Student: The target is the bacterial arsenate reductase ArsC: MKTKVAFICVHNSCRSQMAEALGKLYGNSVFESYSAGTETKHQINQDAARITKELYNTDINQAKKSKLLSDIPEVDIVIKMGCNVVCPILPGKHIEDWGLDGPTGKSDDEFIKTAKTIEEKVKELDRRIENNEIKLD

The starting design is a 67-residue minibinder: SMEVFLKKYRDHFDVKLLVGGNTIEFKARRQGGYWFAYASKMVDENLLMKLKERQKRQIVDALDANQ

Structure prediction before any mutation:
Amino acid sequence: MKTKVAFICVHNSCRSQMAEALGKLYGNSVFESYSAGTETKHQINQDAARITKELYNTDINQAKKSKLLSDIPEVDIVIKMGCNVVCPILPGKHIEDWGLDGPTGKSDDEFIKTAKTIEEKVKELDRRIENNEIKLD
Amino acid sequence: SMEVFLKKYRDHFDVKLLVGGNTIEFKARRQGGYWFAYASKMVDENLLMKLKERQKRQIVDALDANQ
Repeated sequence: MKTKVAFICVHNSCRSQMAEALGKLYGNSVFESYSAGTETKHQINQDAARITKELYNTDINQAKKSKLLSDIPEVDIVIKMGCNVVCPILPGKHIEDWGLDGPTGKSDDEFIKTAKTIEEKVKELDRRIENNEIKLD
Repeated sequence: SMEVFLKKYRDHFDVKLLVGGNTIEFKARRQGGYWFAYASKMVDENLLMKLKERQKRQIVDALDANQ
């Protein structure tokens, strides 16, 4: 059964959307990628969408919406995108915090830095899951 | 070996945990069928992430019983 991973930030409009897209791009053979927030927004962060398209040729704007955790399937692994993020209390799930600063309202360089950091962490997560380094119940 | 103290408010609980010589404080809100912890201090958030499975279940059970 394929491992399910959810990327979570507050609004599911920037970091977690980028992470879902990169998880699908680099981890799809090992895990299914989802994303959610504790709140929703009507629109994905447009700088995140533009930078993701430019760096990875992936369009997250039209097909993706900000979602709540209750809007996605039950997952095995939850990845929090930053330190000031609300923490779901989920017994029986593996939870990590990647501690990323949010790039919203900052320069393109900050969005690019964030995207590349997410890429590295997704590839590391892929290896850890594939090698059974994460204990799943 | 964890003590859970709850103070109920209209839209959340104030939660205090005593565990391993530490005090962890956060607000708990029920959103979309899940309990979410809102910690104002980084130290509390970091300690929350280190809780064991039995401790997480104890918190959820206490919140469910008092909502």

Where do they meet?

Tutor: Every structure and binding outcome here comes from computation, with nothing measured. The binder's fourth strand pairs with the target backbone at Cys87 and Ile89, and its side chains cover a largely hydrophobic patch that includes target Leu69, Val86 and Pro88. The binder's first helix lies near target Lys80 and Asp97, and its second helix rests on the target loop around Pro91. Each step mutates the reference, meaning the best binder design so far.

Student: What happens with valine in place of Arg57, in the second helix?

Tutor: Computed binding goes down sharply. Arg57 rests against target Pro91, and with valine the binder has no reliably predicted placement. A short, beta-branched side chain probably lacks arginine's reach and suits the helix less well.

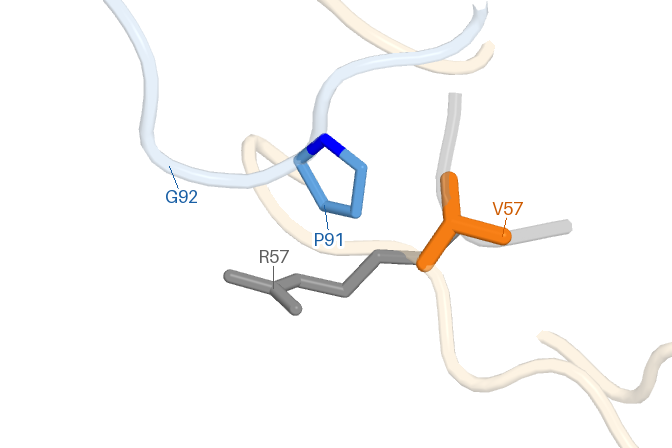
Valine in place of Arg57 near target Pro91 and Gly92, with the old side chain gray, the new one orange and target residues blue. Throughout, dashed lines are the polar contacts of just the one model drawn; some don't hold up in repeat predictions, and the text doesn't count them.

Student: And aspartate in place of Trp35 with tryptophan in place of Tyr38, both in the fourth strand?

Tutor: That pair scores far below the reference. Trp35 forms a backbone hydrogen bond with target Ile89, and Tyr38 lies against target Val86. The variant's position on the target is uncertain. Strand pairing may suffer, but neither mutation can be blamed alone.

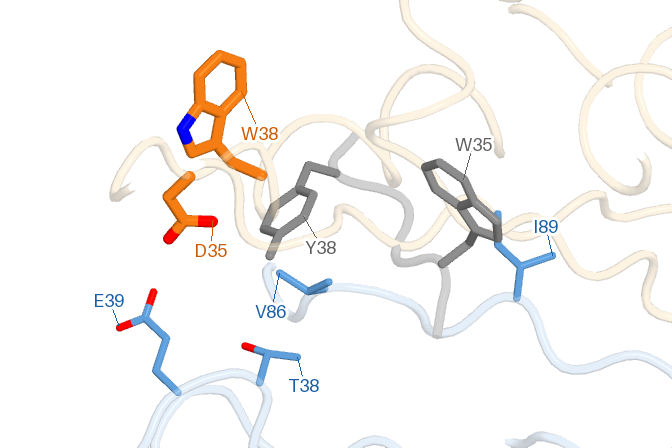
Aspartate in place of Trp35 and tryptophan in place of Tyr38, laid onto the reference's pose, with target Thr38, Glu39, Val86 and Ile89.

Student: What about isoleucine in place of Tyr38, with tryptophan in place of Val60 in the second helix?

Tutor: It is a poorer predicted binder. In the reference, Val60 fits against target Ile89 and Pro91 while Tyr38 covers target Val86; the variant yields no dependable complex. Tryptophan might crowd the loop, though the strand mutation could also be responsible.

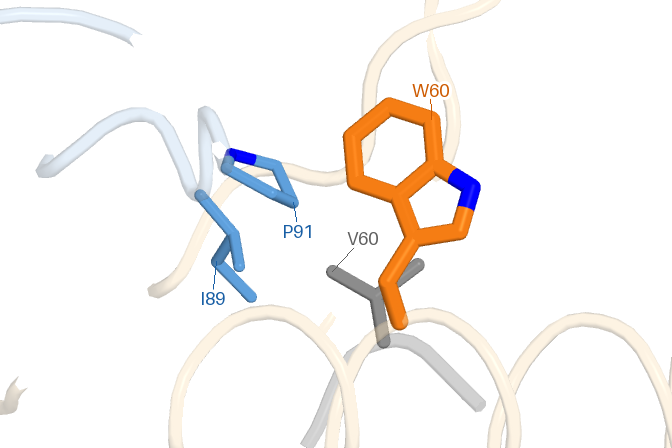
Tryptophan in place of Val60, beside target Ile89 and Pro91.

Student: Suppose the only mutation is methionine in place of Trp35.

Tutor: That is expected to be a weaker binder, and where it sits is unclear. Methionine could make the same backbone bond to target Ile89, so that contact doesn't explain the loss. Perhaps the large ring helps hold the binder's strand in shape.

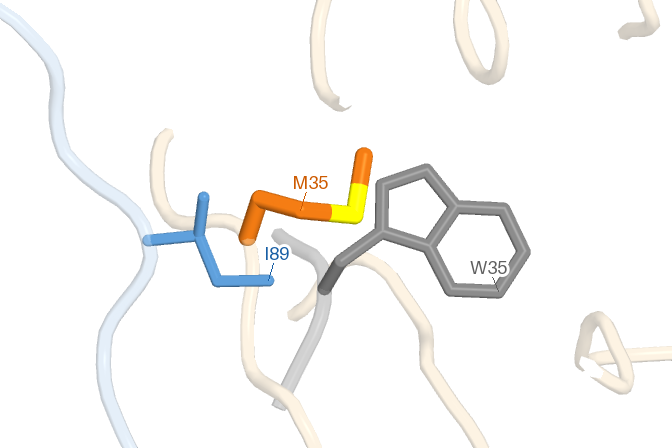
Methionine in place of Trp35, next to target Ile89.

Student: How does isoleucine in place of Arg57 fare?

Tutor: It scores far below the reference. Arginine's contact with target Pro91 gives way to a complex too uncertain to interpret. Isoleucine is beta-branched like valine, which suggests that hydrophobicity cannot stand in for a long, flexible, helix-friendly side chain here.

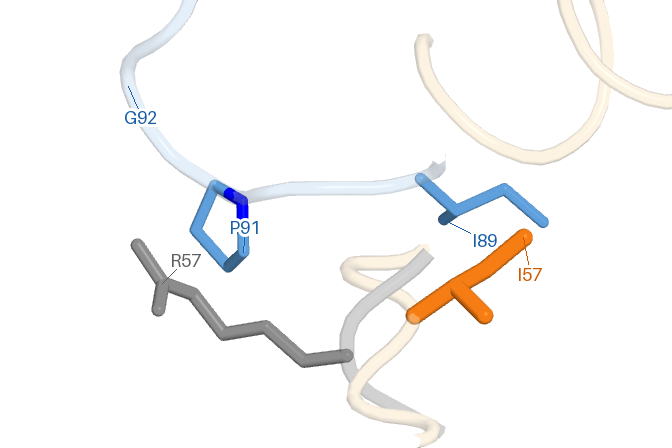
Isoleucine in place of Arg57, with target Ile89, Pro91 and Gly92.

Student: Back in the fourth strand, what does aspartate in place of Phe36 do?

Tutor: Computed binding goes down a long way. The ring of Phe36 nestles among target Thr38, Leu69, Val86 and Pro88, and with aspartate no convincing arrangement emerges. A small charged group would probably leave that patch unfilled and be costly to bury.

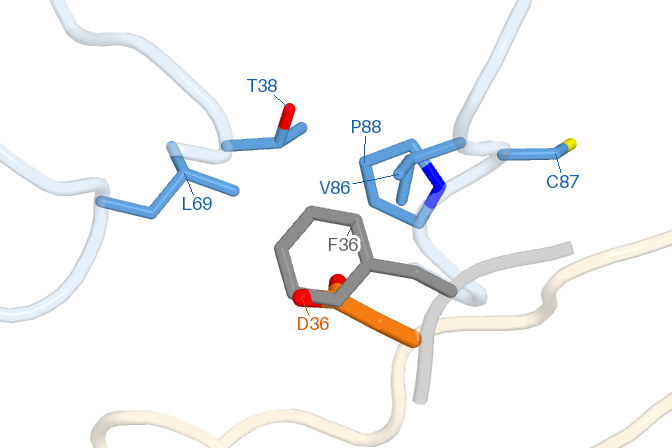
Aspartate in place of Phe36, among target Thr38, Leu69, Val86 and Pro88.

Student: And serine in place of Glu53, in the second helix?

Tutor: This is a far better predicted binder, and it becomes the reference. Glu53 touches target Pro91 and hydrogen-bonds to the backbone of target Gly92, but brings its negative charge close to target Asp137. Serine keeps the hydrogen bond and sits against that aspartate, so the gain plausibly comes from relieving repulsion.

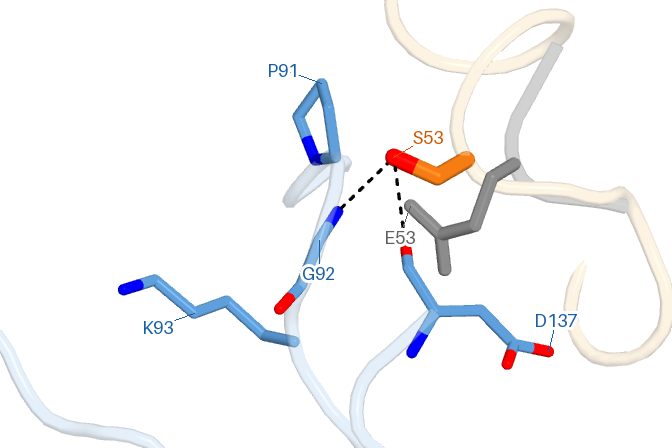
Serine in place of Glu53, with target Pro91, Gly92 and Asp137.

Student: With Ser53 carried forward, what about lysine in place of Gln31, in the third strand, plus isoleucine in place of Trp35?

Tutor: The variant scores far below the new reference. Gln31 hydrogen-bonds to the backbone of target Thr38, and Trp35 pairs with target Ile89, but the mutated binder cannot be placed with confidence. That fits the earlier losses on replacing Trp35, although lysine's share is unknown.

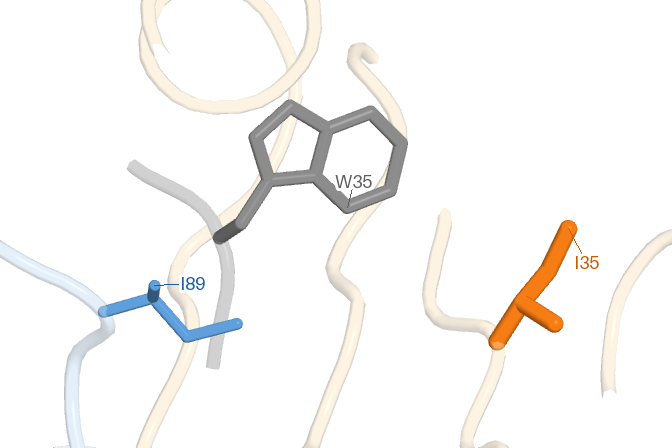
Isoleucine in place of Trp35, laid onto the reference's pose beside target Ile89.

Student: What comes of glycine in place of Tyr34, in the fourth strand?

Tutor: It is expected to be a much weaker binder. Tyr34 lies across target Leu69, Ser70 and Leu90, and without it the modelled complex is unreliable. Glycine has no side chain to cover that surface and may also loosen the strand.

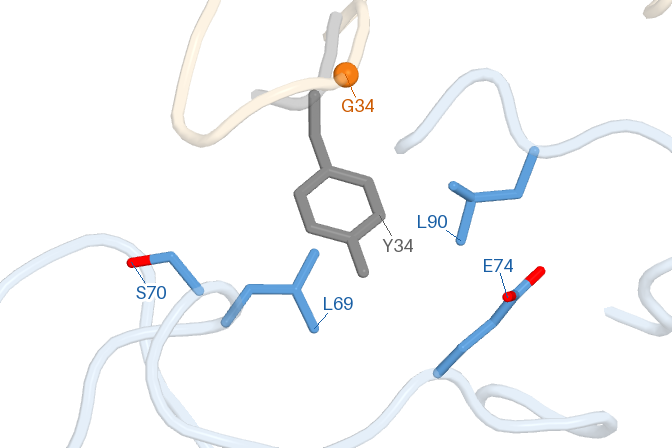
Glycine in place of Tyr34, facing target Leu69, Ser70 and Leu90.

Student: How about tyrosine in place of Glu45, in the first helix?

Tutor: Computed binding goes up, and Tyr45 joins the reference. Glu45 forms a salt bridge with target Lys80 but sits near the like charge of target Asp97. Tyrosine hydrogen-bonds to that aspartate and leans on target Lys80 and Val85, which apparently outweighs the lost salt bridge. Elsewhere, binder Ala39 gains a backbone bond with target Val85, Gln31 reaches target Leu68, and Met49 meets target Cys87.

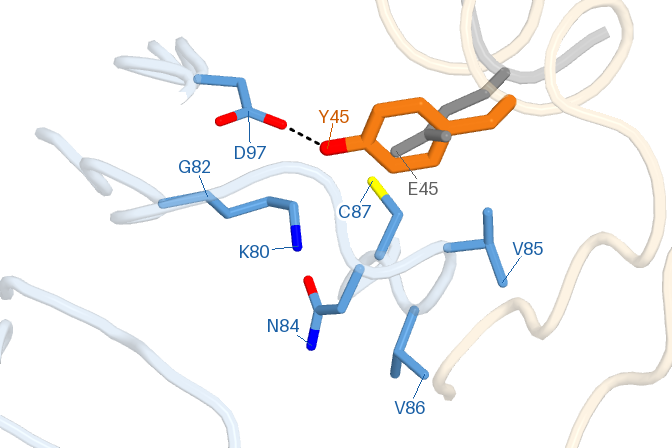
Tyrosine in place of Glu45, with target Lys80, Val85 and Asp97.

Student: What if a step combines leucine in place of Tyr34 with tryptophan in place of Tyr45?

Tutor: The result is a much poorer predicted binder. Leu34 still touches target Leu69 but misses Leu90. Trp45 shifts onto the target stretch from Asn84 to Cys87, giving up Lys80 and Asp97, and binder Met49 loses target Cys87. Either mutation could account for the drop.

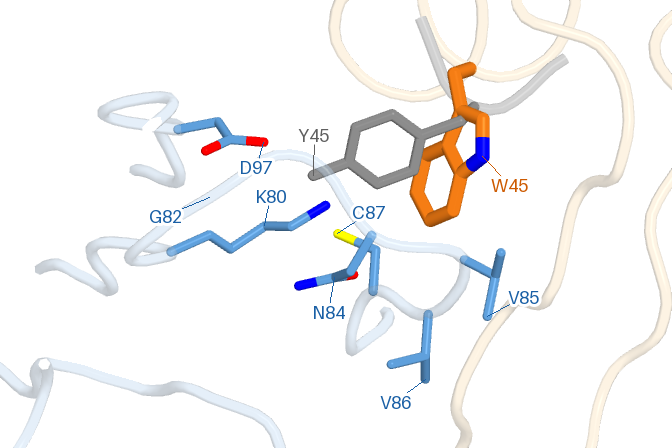
Tryptophan in place of Tyr45, with target Lys80, Asn84 through Cys87, and Asp97.

Student: And glutamate in place of Tyr38, with phenylalanine in place of Leu48 in the first helix?

Tutor: Together they score above the reference, and both are carried forward. Glu38 touches target Val86, as tyrosine does. Leu48 has no consistent target contact, whereas Phe48 reaches target Cys87 and Ile89. Binder Trp35 also settles against target Ile89, Met42 meets target Val85, and Tyr45 gains a hydrogen bond to target Lys80. Added hydrophobic packing is a plausible cause, but this step isolates neither mutation.

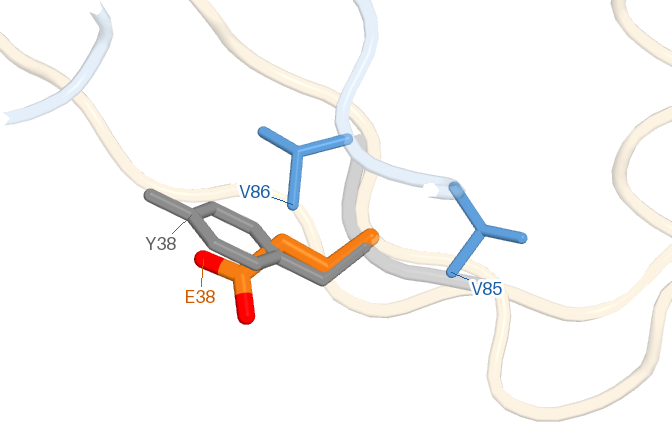
Glutamate in place of Tyr38, beside target Val85 and Val86.

Student: What does tryptophan in place of Phe48 give?

Tutor: Computed binding goes down, so phenylalanine stays. Tryptophan touches the same target Cys87 and Ile89, but packing is lost between Gln31 and target Leu68, Met42 and target Val85, and Tyr45 and target Lys80. The larger ring may nudge the rest of the binder out of position.

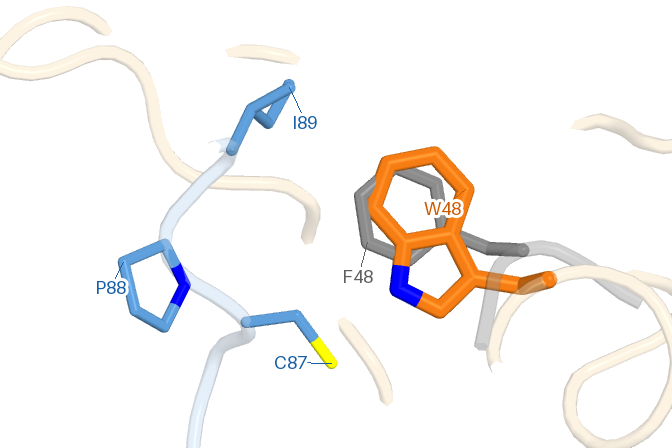
Tryptophan in place of Phe48, with target Cys87, Pro88 and Ile89.

Student: And phenylalanine in place of Ala39, in the loop after the fourth strand?

Tutor: It scores about level with the reference, which keeps alanine. The backbone bond to target Val85 persists, and the ring adds packing there. Binder Phe26 also reaches target Ile89, while Tyr45 loses its hydrogen bond to target Lys80, so the changes may cancel.

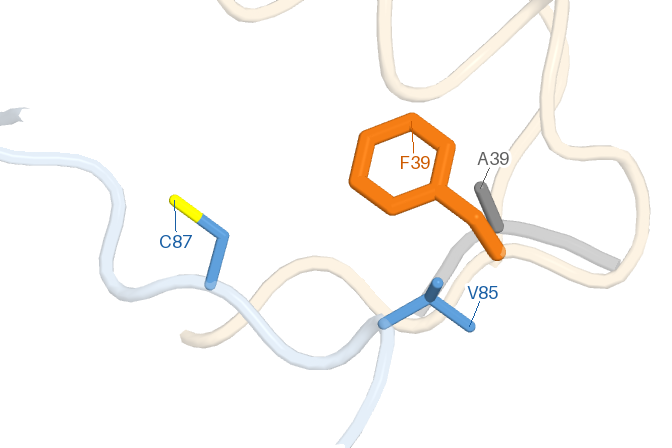
Phenylalanine in place of Ala39, near target Val85 and Cys87.

Student: What about valine in place of Ile59, in the second helix?

Tutor: Computed binding is essentially unchanged, and Ile59 stays. Either side chain only grazes target Ile89, so trimming a carbon probably matters little to the interface.

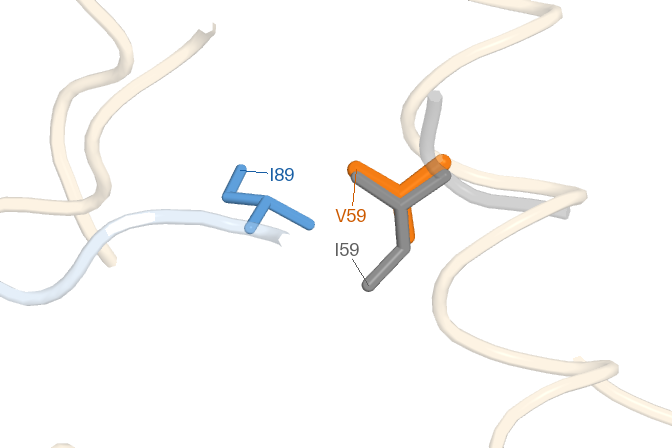
Valine in place of Ile59, near target Ile89.

Student: How does valine in place of Phe36 do alongside glutamine in place of Tyr45?

Tutor: That design is expected to be a far weaker binder. Val36 retains target Val86 and Pro88 but no longer reaches Thr38 or Leu69. Gln45 hydrogen-bonds to target Lys80 and the Cys83 backbone and touches Cys87, yet lacks tyrosine's bond to Asp97 and its packing against Lys80 and Val85. Other contacts rearrange too. Losing either aromatic ring may be costly, but their effects cannot be separated.

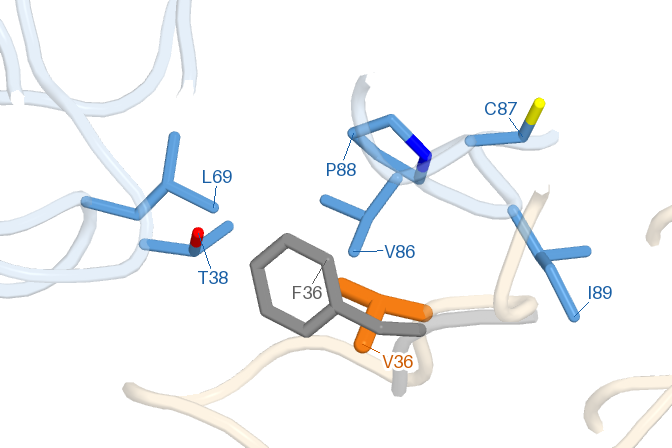
Valine in place of Phe36, among target Thr38, Leu69, Val86 and Pro88.

Student: Which design ranks highest overall?

Tutor: The one with glutamate in place of Tyr38, tyrosine in place of Glu45, phenylalanine in place of Leu48 and serine in place of Glu53. It has a confidently modelled interface and is a far better predicted binder than the start: SMEVFLKKYRDHFDVKLLVGGNTIEFKARRQGGYWFAEASKMVDYNLFMKLKSRQKRQIVDALDANQ

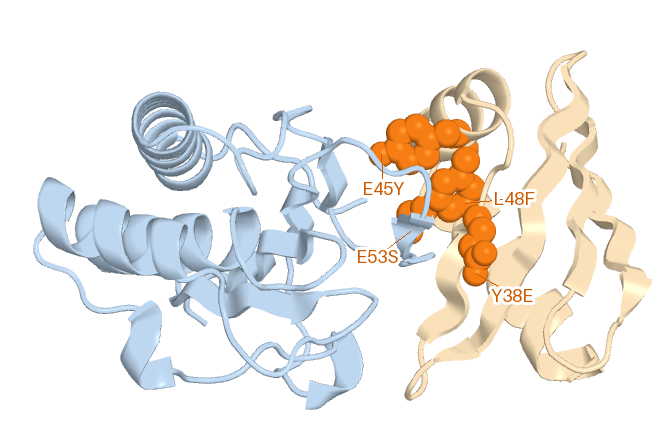
The whole final complex, with the target pale blue, the binder pale orange and side chains that differ from the start as orange spheres.

Student: So what does this target want from a binder?

Tutor: The predictions favor backbone pairing from binder Trp35, Ala37 and Ala39 to target Ile89, Cys87 and Val85, surrounded by aromatic side chains. Binder Tyr34 and Phe36 cover the hydrophobic surface around target Leu69, and tryptophan is preferred between them. In the first helix, they favor Tyr45, a neutral ring whose hydroxyl can bond to target Lys80 and Asp97. Binder Phe48 fits against target Cys87 and Ile89, though its gain is seen only together with Glu38. In the second helix, they favor small, polar Ser53 near target Asp137 and long Arg57 over target Pro91.

They argue against acidic side chains facing the target's aspartates or its hydrophobic patch at binder position 36. They also disfavor glycine at binder position 34, beta-branched residues at 57 and a ring as large as tryptophan at 48. Extra bulk at binder position 39 or slightly less at 59 makes little computed difference.